# Editing a minibinder against a DUF309 domain-containing protein

The target was a DUF309 domain-containing protein from a Deltaproteobacteria bacterium.

Target sequence: MAAARFPTGFGAAVRRFNAGEFFEAHEGFEELLDEVEGDDRWNLLVALIQVAVGYHKLTSDHPGAARMLRLGAEKLAAFPPIAWGVAVERLRRRIAEDLAALETGGAVGPWPAGAPPRIELVKGGPAAGAG

Starting binder sequence: GMTLDEAVDELESVLAPLKGNPGWVVRRARRVFEKDEEGARELARRVSRARSPKEVIRIFIEELAKVAKRRGLDLEHVIDALEDYKDQLD

Modelled complex:
């Protein structure tokens, strides 16, 4: 409970993302948007949605992958390193690595960093940024 | 005139035969316009006069972009999905 800063279902969406099920992860995050209102939780969810869509496009060599990843990463940059129990800085740095590899290598093979991307959850305090 | 519900039903009808899973796009569009009366009114007006399925999708893309700018929302993943659906039409 103390680590759950989002509605029930957030953990399931994260697990789908970490299993490489990026389209399903984005659907799960999208459903949660209706349960949060006008604050940085909404913006964080949108960022995670855009990241999930970006990686979904990447696995299918869709030309829009980099654009979507950049949009998500730009939103993540507005958050502290850990926000709402999410290891935001770690995710943002991984996206930056993947974007850099895409810009220099074009259509590269599997994950440029050698492992799939992950959204890491951190057991933390109750308040935003309190960790 | 046409209501928001009727305009959204038209979008759902247009997207239903296309490849993909459009339920989330339709739901998100409805939620956006439910909270923007001016945008919903203009959307419904334009959809009521649309002449093709492709035009319905184009109208949603354009009106979502206007609402996004006016409300400070980032709807790029929604618009991106609608563009992909639009590209499926001949």
């Amino acid at each position: 409970m103390a680590a759950a800063r989002f509605p029930t279902g957030f953990g399931a969406a994260v697990r789908r993302f970490n299993a490489g099920e990026f389209f399903e992860a984005h659907e799960g995050f999208e459903e949660l948007l209706d349960e949060v209102e006008g604050d940085d939780r909404w913006n964080l969810l949108v960022a995670l949605i855009q990241v999930a869509v970006g990686y979904h496009k990447l696995t299918s060599d869709h030309p829009g992958a980099a654009r979507m990843l950049r949009l998500g990463a730009e939103k993540l940059a507005a958050f502290p390193p850990i926000a709402w129990g999410v290891a935001v800085e770690r995710l943002r740095r991984r996206i930056a690595e993947d974007l850099a590899a895409l810009e220099t290598g074009g259509a590269v093979g599997p994950w440029p960093a050698g492992a799939p991307p992950r959204i890491e959850l951190v057991k933390g305090g109750p308040a935003a940024g309190a960790g | 005139g046409m209501t928001l519900d009727e305009a959204v039903d038209e979008l759902e009808s247009v997207l239903a035969p296309l490849k993909g899973n459009p339920g989330w796009v339709v739901r998100r569009a409805r939620r956006v316009f439910e909270k923007d009366e001016e945008g919903a009114r203009e959307l419904a007006r334009r959809v009521s006069r649309a002449r093709s399925p492709k035009e319905v999708i184009r109208i949603f893309i354009e009106e979502l972009a206007k609402v996004a700018k006016r409300r400070g929302l980032d709807l790029e993943h929604v618009i991106d999905a609608l563009e992909d659906y639009k590209d499926q039409l001949d």

All structures and effects on binding described here were computational predictions, not measurements.

## H77W, D80S and K86L

Introducing H77W, D80S and K86L improved predicted binding over the starting design. In the binder's helix 5, H77 had hydrogen-bonded to target E30 and rested against I49 and M68. W77 kept these contacts and also packed against target E30, L33 and V46, as might be expected of a larger ring offering both nonpolar surface and an NH donor.

Nearby, S80 replaced a salt bridge to target K57 with a hydrogen bond and gave up contact with M68. Position 86 made no lasting target contact in either form. The tryptophan was a plausible source of the gain, but its contribution was not isolated. All three edits were carried forward as the reference.

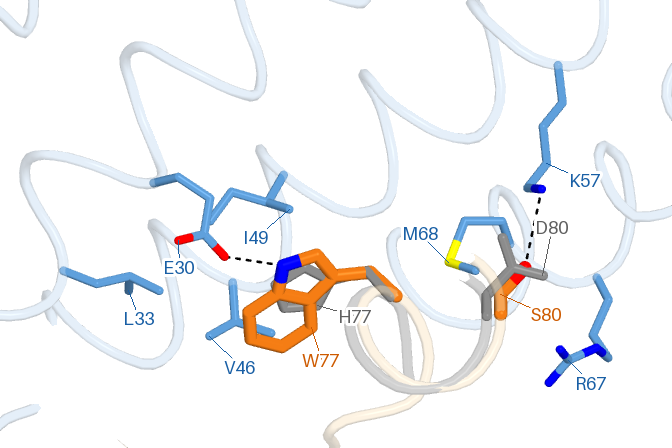
H77W and D80S near target E30, L33, V46, I49, K57, R67 and M68, with old side chains gray, new ones orange and target residues blue. In every panel, a dashed line is a polar contact in that particular model; the description keeps to bonds found in a majority of the models.

## N21H

The predicted result of N21H was much poorer binding. In a binder loop, N21 had only grazed target F23 and E27, whereas H21 packed against F23.

Contacts also shifted elsewhere. Binder R71 gained a salt bridge to target E37, and binder D74 picked up target W42 and V46 but lost its hydrogen bond to Q50. Binder W24 left target E30, and binder E76 lost its salt bridge to target R67. This suggested that the histidine favored a less suitable seating of the binder. The reference was kept.

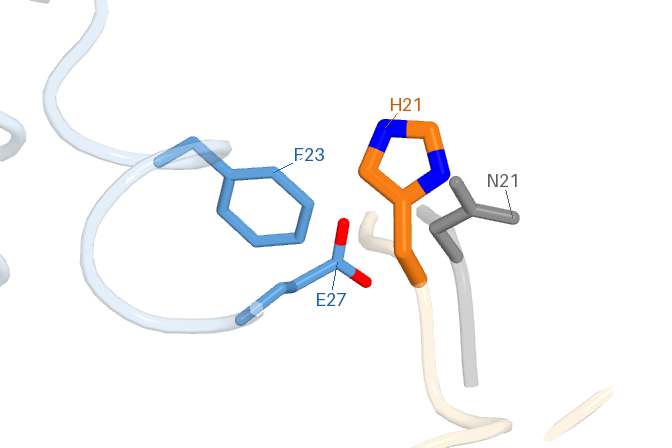
N21H beside target F23 and E27.

## R31D and K35Q

The binder with R31D and K35Q was predicted to be far weaker than the reference. In its helix 2, R31 and K35 had formed salt bridges with target D34 and E37, respectively. The variant had no reliable bound arrangement, so its contacts could not be read. Reversing one positive charge and removing another probably suited this acidic patch poorly. Neither edit was retained.

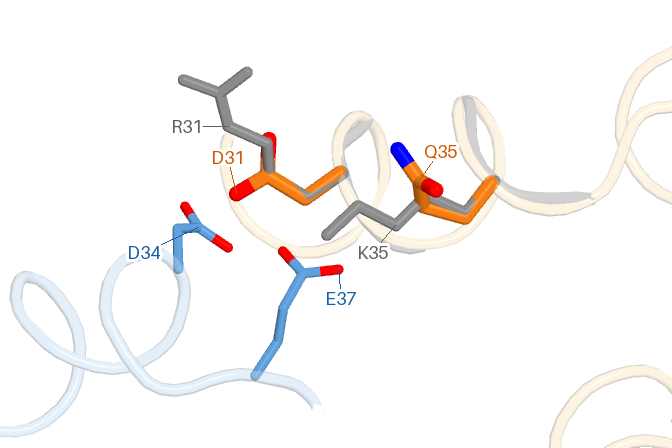
R31D and K35Q, overlaid on the reference pose, with target D34 and E37.

## R28G, L73M and W77I

With R28G, L73M and W77I in place, predicted binding fell sharply. Binder R28, in helix 2, had formed salt bridges with target E30 and D34, hydrogen-bonded to the E30 backbone and lain against L33. Binder L73, in a loop, had touched target W42.

No dependable complex emerged. Glycine removed the arginine side chain and tends to destabilize helices, while isoleucine lacked the breadth and hydrogen-bond donor of W77. Any of the edits could have contributed, and all were discarded.

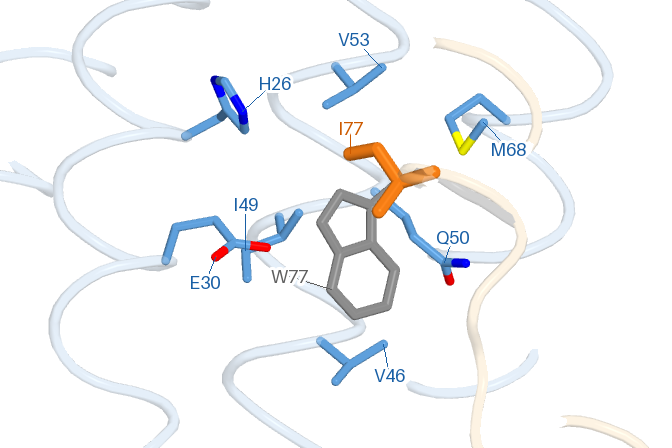
W77I, overlaid on the reference pose, with target H26, E30, V46, I49, Q50, V53 and M68.

## R28E and W77S

Introducing R28E and W77S greatly weakened predicted binding and left the binder's placement uncertain. Glutamate would bring negative charge toward target E30 and D34, and serine would leave much of the tryptophan's nonpolar site unfilled. These likely costs could not be separated, and the reference stood.

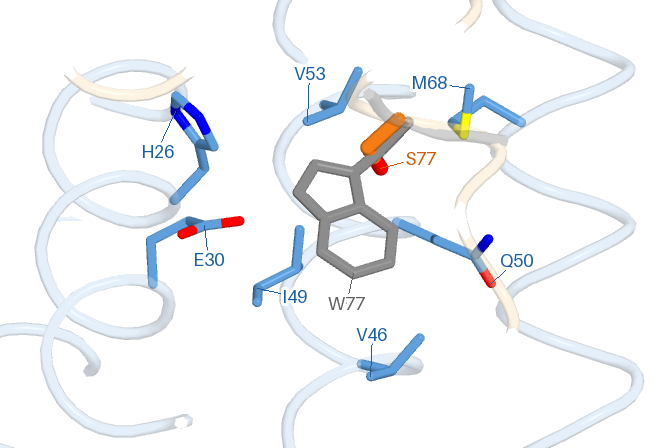
W77S, overlaid on the reference pose, with target H26, E30, V46, I49, Q50, V53 and M68.

## K35R, E76I and D84R

For K35R, E76I and D84R, the prediction was much poorer binding. In the binder's helix 5, E76 had paired with target R67 and packed against L71. Binder D84 had formed a salt bridge with target K57 and a hydrogen bond with H62.

The variant could not be placed with confidence. K35R preserved a positive charge, but the other edits removed acids facing basic target residues, and R84 might have repelled K57. The edits were dropped.

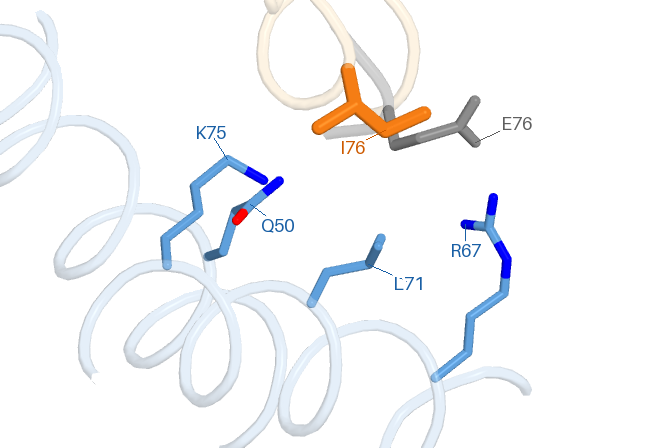
E76I near target Q50, R67, L71 and K75.

## K35R, E76D and D84S

The binder carrying K35R, E76D and D84S was also predicted to bind far more weakly than the reference, with no trustworthy pose. Aspartate kept the charge at 76 but might have been too short to reach target R67, and S84 could not form a salt bridge with target K57. Because K35R appeared in both this variant and the previous one, it could not be assumed harmless. None was kept.

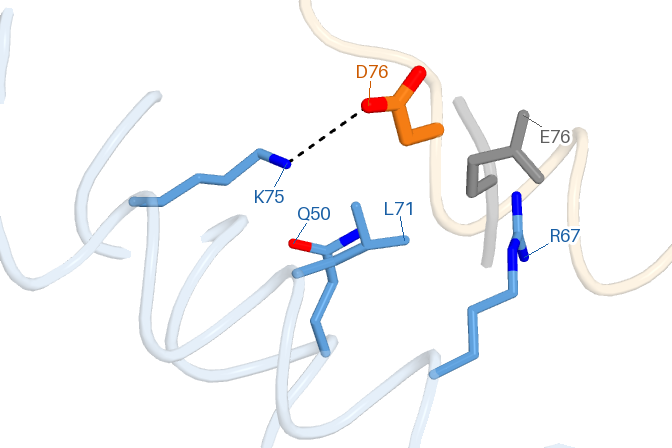
E76D near target Q50, R67, L71 and K75.

## R28M, E76K and W77N

With R28M, E76K and W77N, predicted binding dropped steeply, and no convincing complex formed. Methionine offered length without the charge that had engaged target E30 and D34. Lysine would face the like-charged target R67, and asparagine offered little nonpolar surface for I49 and M68. Each was a plausible liability, and the reference was unchanged.

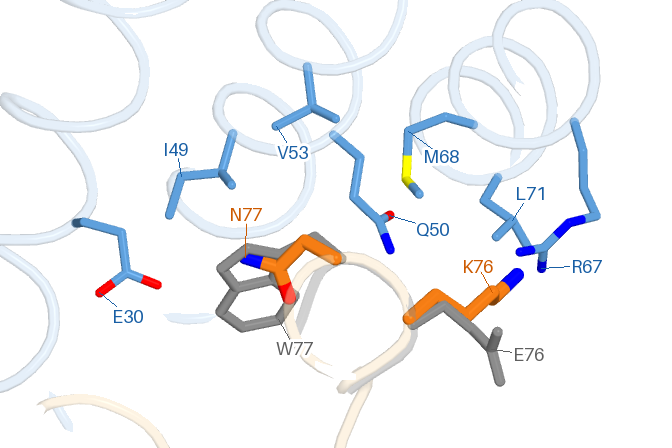
W77N and E76K, overlaid on the reference pose, with target E30, I49, Q50, V53, R67, M68 and L71.

## R28F

Introducing R28F alone weakened predicted binding greatly and left no well-defined pose. Phenylalanine might have packed against target L33, but it could supply neither the salt bridges to E30 and D34 nor the hydrogen bond to the E30 backbone. This single edit suggested that bulk was no substitute for arginine's charged, hydrogen-bonding tip. R28 stayed.

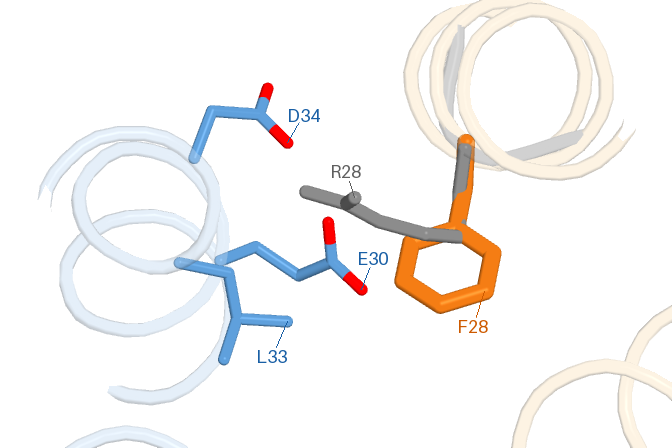
R28F, overlaid on the reference pose, with target E30, L33 and D34.

## W24F and W77H

The computed outcome of W24F and W77H was much poorer binding. Binder W24, in helix 2, had lain against target H26 and E30. Both edits shrank aromatic side chains around target E30, and the variant had no reliable placement. Histidine at 77 had supported an interface in the starting design, which cast suspicion on W24F, although the other differences prevented a clean comparison. Both tryptophans were kept.

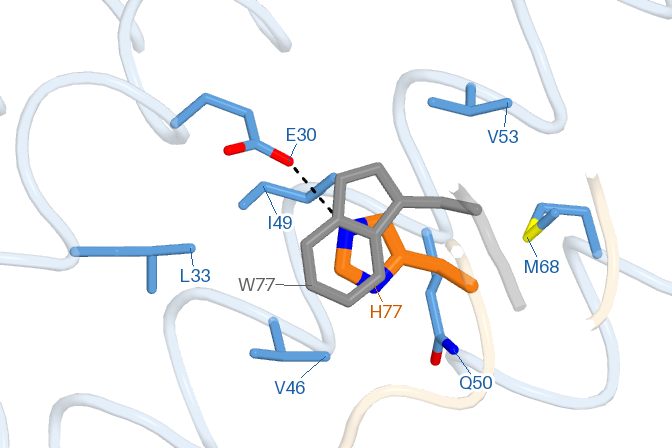
W77H near target E30, L33, V46, I49, Q50, V53 and M68.

## R31T and D84E

The binder with R31T and D84E was predicted to be weaker than the reference. T31 only brushed target D34, losing the arginine's salt bridge. E84 preserved the salt bridge to target K57 and the hydrogen bond to H62, though it no longer packed against that histidine. The missing charge at 31 seemed the likelier cause, but neither edit was tested alone, and neither was retained.

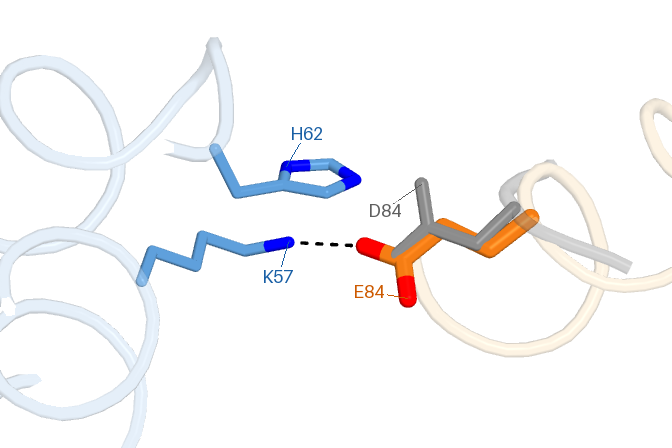
D84E beside target K57 and H62.

## V25L

With V25L in place, predicted binding rose. Neither side chain at this position in the binder's helix 2 made sustained contact with the target, so contacts did not explain the gain. Leucine generally favors helices more than valine does and might have steadied the segment carrying W24 and R28. This variant became the reference.

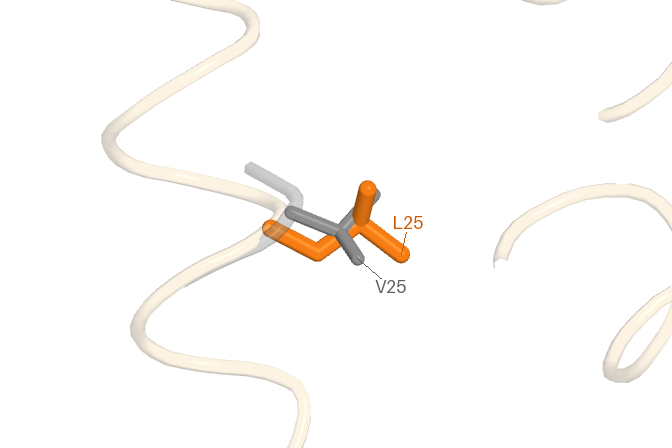
V25L, with no target residue close enough to be drawn.

## D74Q

Introducing D74Q greatly weakened predicted binding. In the loop before the binder's helix 5, D74 had hydrogen-bonded to target Q50 and formed a salt bridge with K75. Q74 still touched and hydrogen-bonded to K75, but lost the charge pairing and the Q50 bond.

Elsewhere, binder E76 lost its salt bridge to target R67, and binder R31 stopped packing against target D34. The short acid therefore appeared to help position more than its own loop, and it was kept.

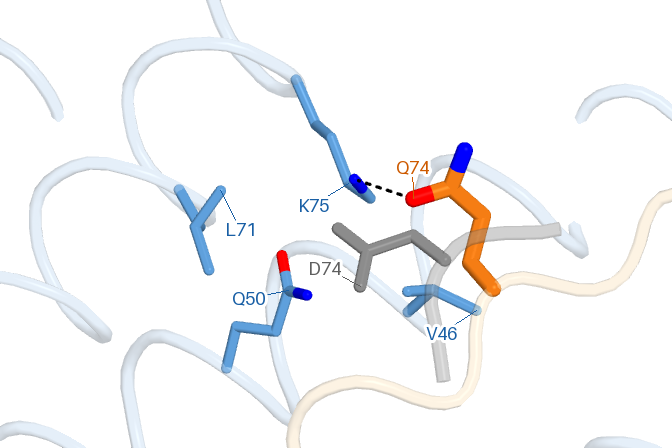
D74Q near target V46, Q50, L71 and K75.

## W24N and D74N

For W24N and D74N, the prediction was far poorer binding, without a credible bound arrangement. N24 lacked the broad ring that had covered target H26 and E30. N74 kept aspartate's size but not its charge toward target K75. The result fitted earlier edits at both positions without distinguishing between them, and the reference stood.

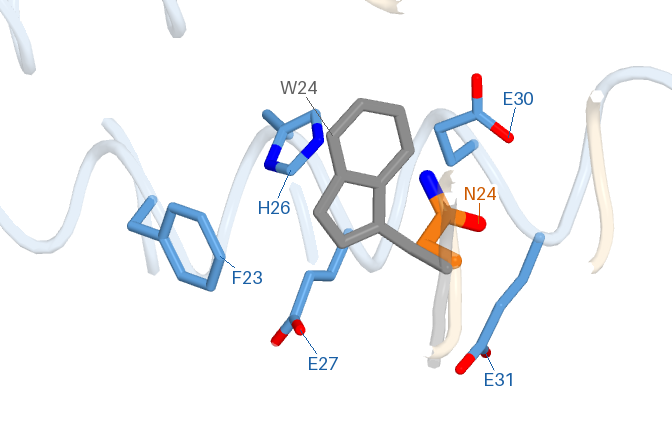
W24N, overlaid on the reference pose, with target F23, H26, E27, E30 and E31.

## R28K and E76K

The binder with R28K and E76K was predicted to be much weaker than the reference, and its pose was unresolved. K28 remained positive but lacked arginine's branched tip for engaging target E30 and D34 together. K76 again reversed the charge facing target R67, which might have been enough by itself, so lysine at 28 could not be judged separately. Both edits were discarded.

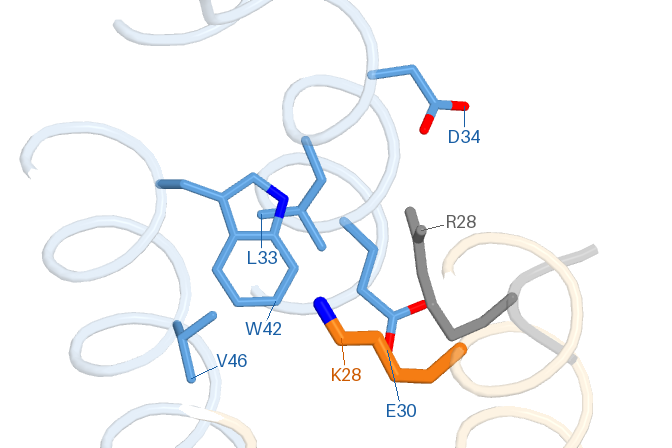
R28K near target E30, L33, D34, W42 and V46.

## M2E and N21K

With M2E and N21K in place, predicted binding rose. Position 2, near the binder's N terminus, had no persistent target contact before or after. K21 packed against target F23, as N21 did in this reference, so the contacts left the gain unexplained. A flexible, positive side chain might have suited the nearby target E27 better than histidine had, but no salt bridge appeared, and M2E could have contributed. Both edits were carried forward.

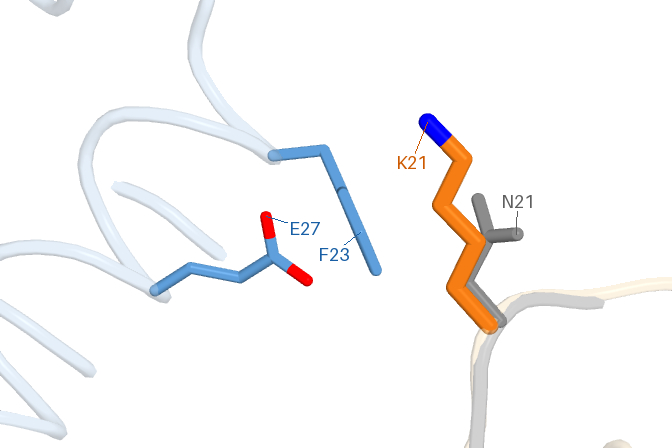
N21K beside target F23 and E27.

## The resulting design

The best design overall combined M2E, N21K, V25L, H77W, D80S and K86L. It had a confidently modelled interface and was predicted to bind far better than the start.

Final binder sequence: GETLDEAVDELESVLAPLKGKPGWLVRRARRVFEKDEEGARELARRVSRARSPKEVIRIFIEELAKVAKRRGLDLEWVISALEDYLDQLD

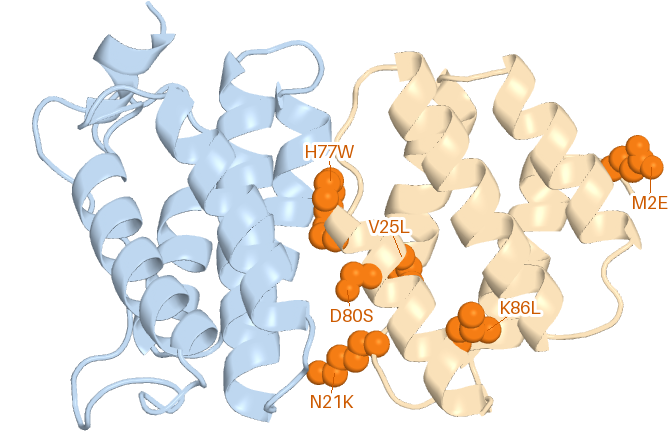
The whole final complex, with the target pale blue, the binder pale orange and side chains that differ from the start as orange spheres.

## What this target wants from a binder

The predictions favored large aromatics around target E30: binder W24 against H26, and binder W77 against L33, V46, I49 and M68. They also favored matched charges. Binder R28, R31 and K35 met acidic target E30, D34 and E37, while binder D74, E76 and D84 met basic target K75, R67 and K57. Single edits supported R28 and D74 most directly; evidence for the others came from combined edits.

Serine was acceptable at binder position 80, leucine was favored at 25 without touching the target, and lysine at 21 accompanied a predicted gain. The predictions argued against histidine at 21, shrinking either tryptophan, and removing or reversing the charges at 28, 31, 35, 74, 76 and 84.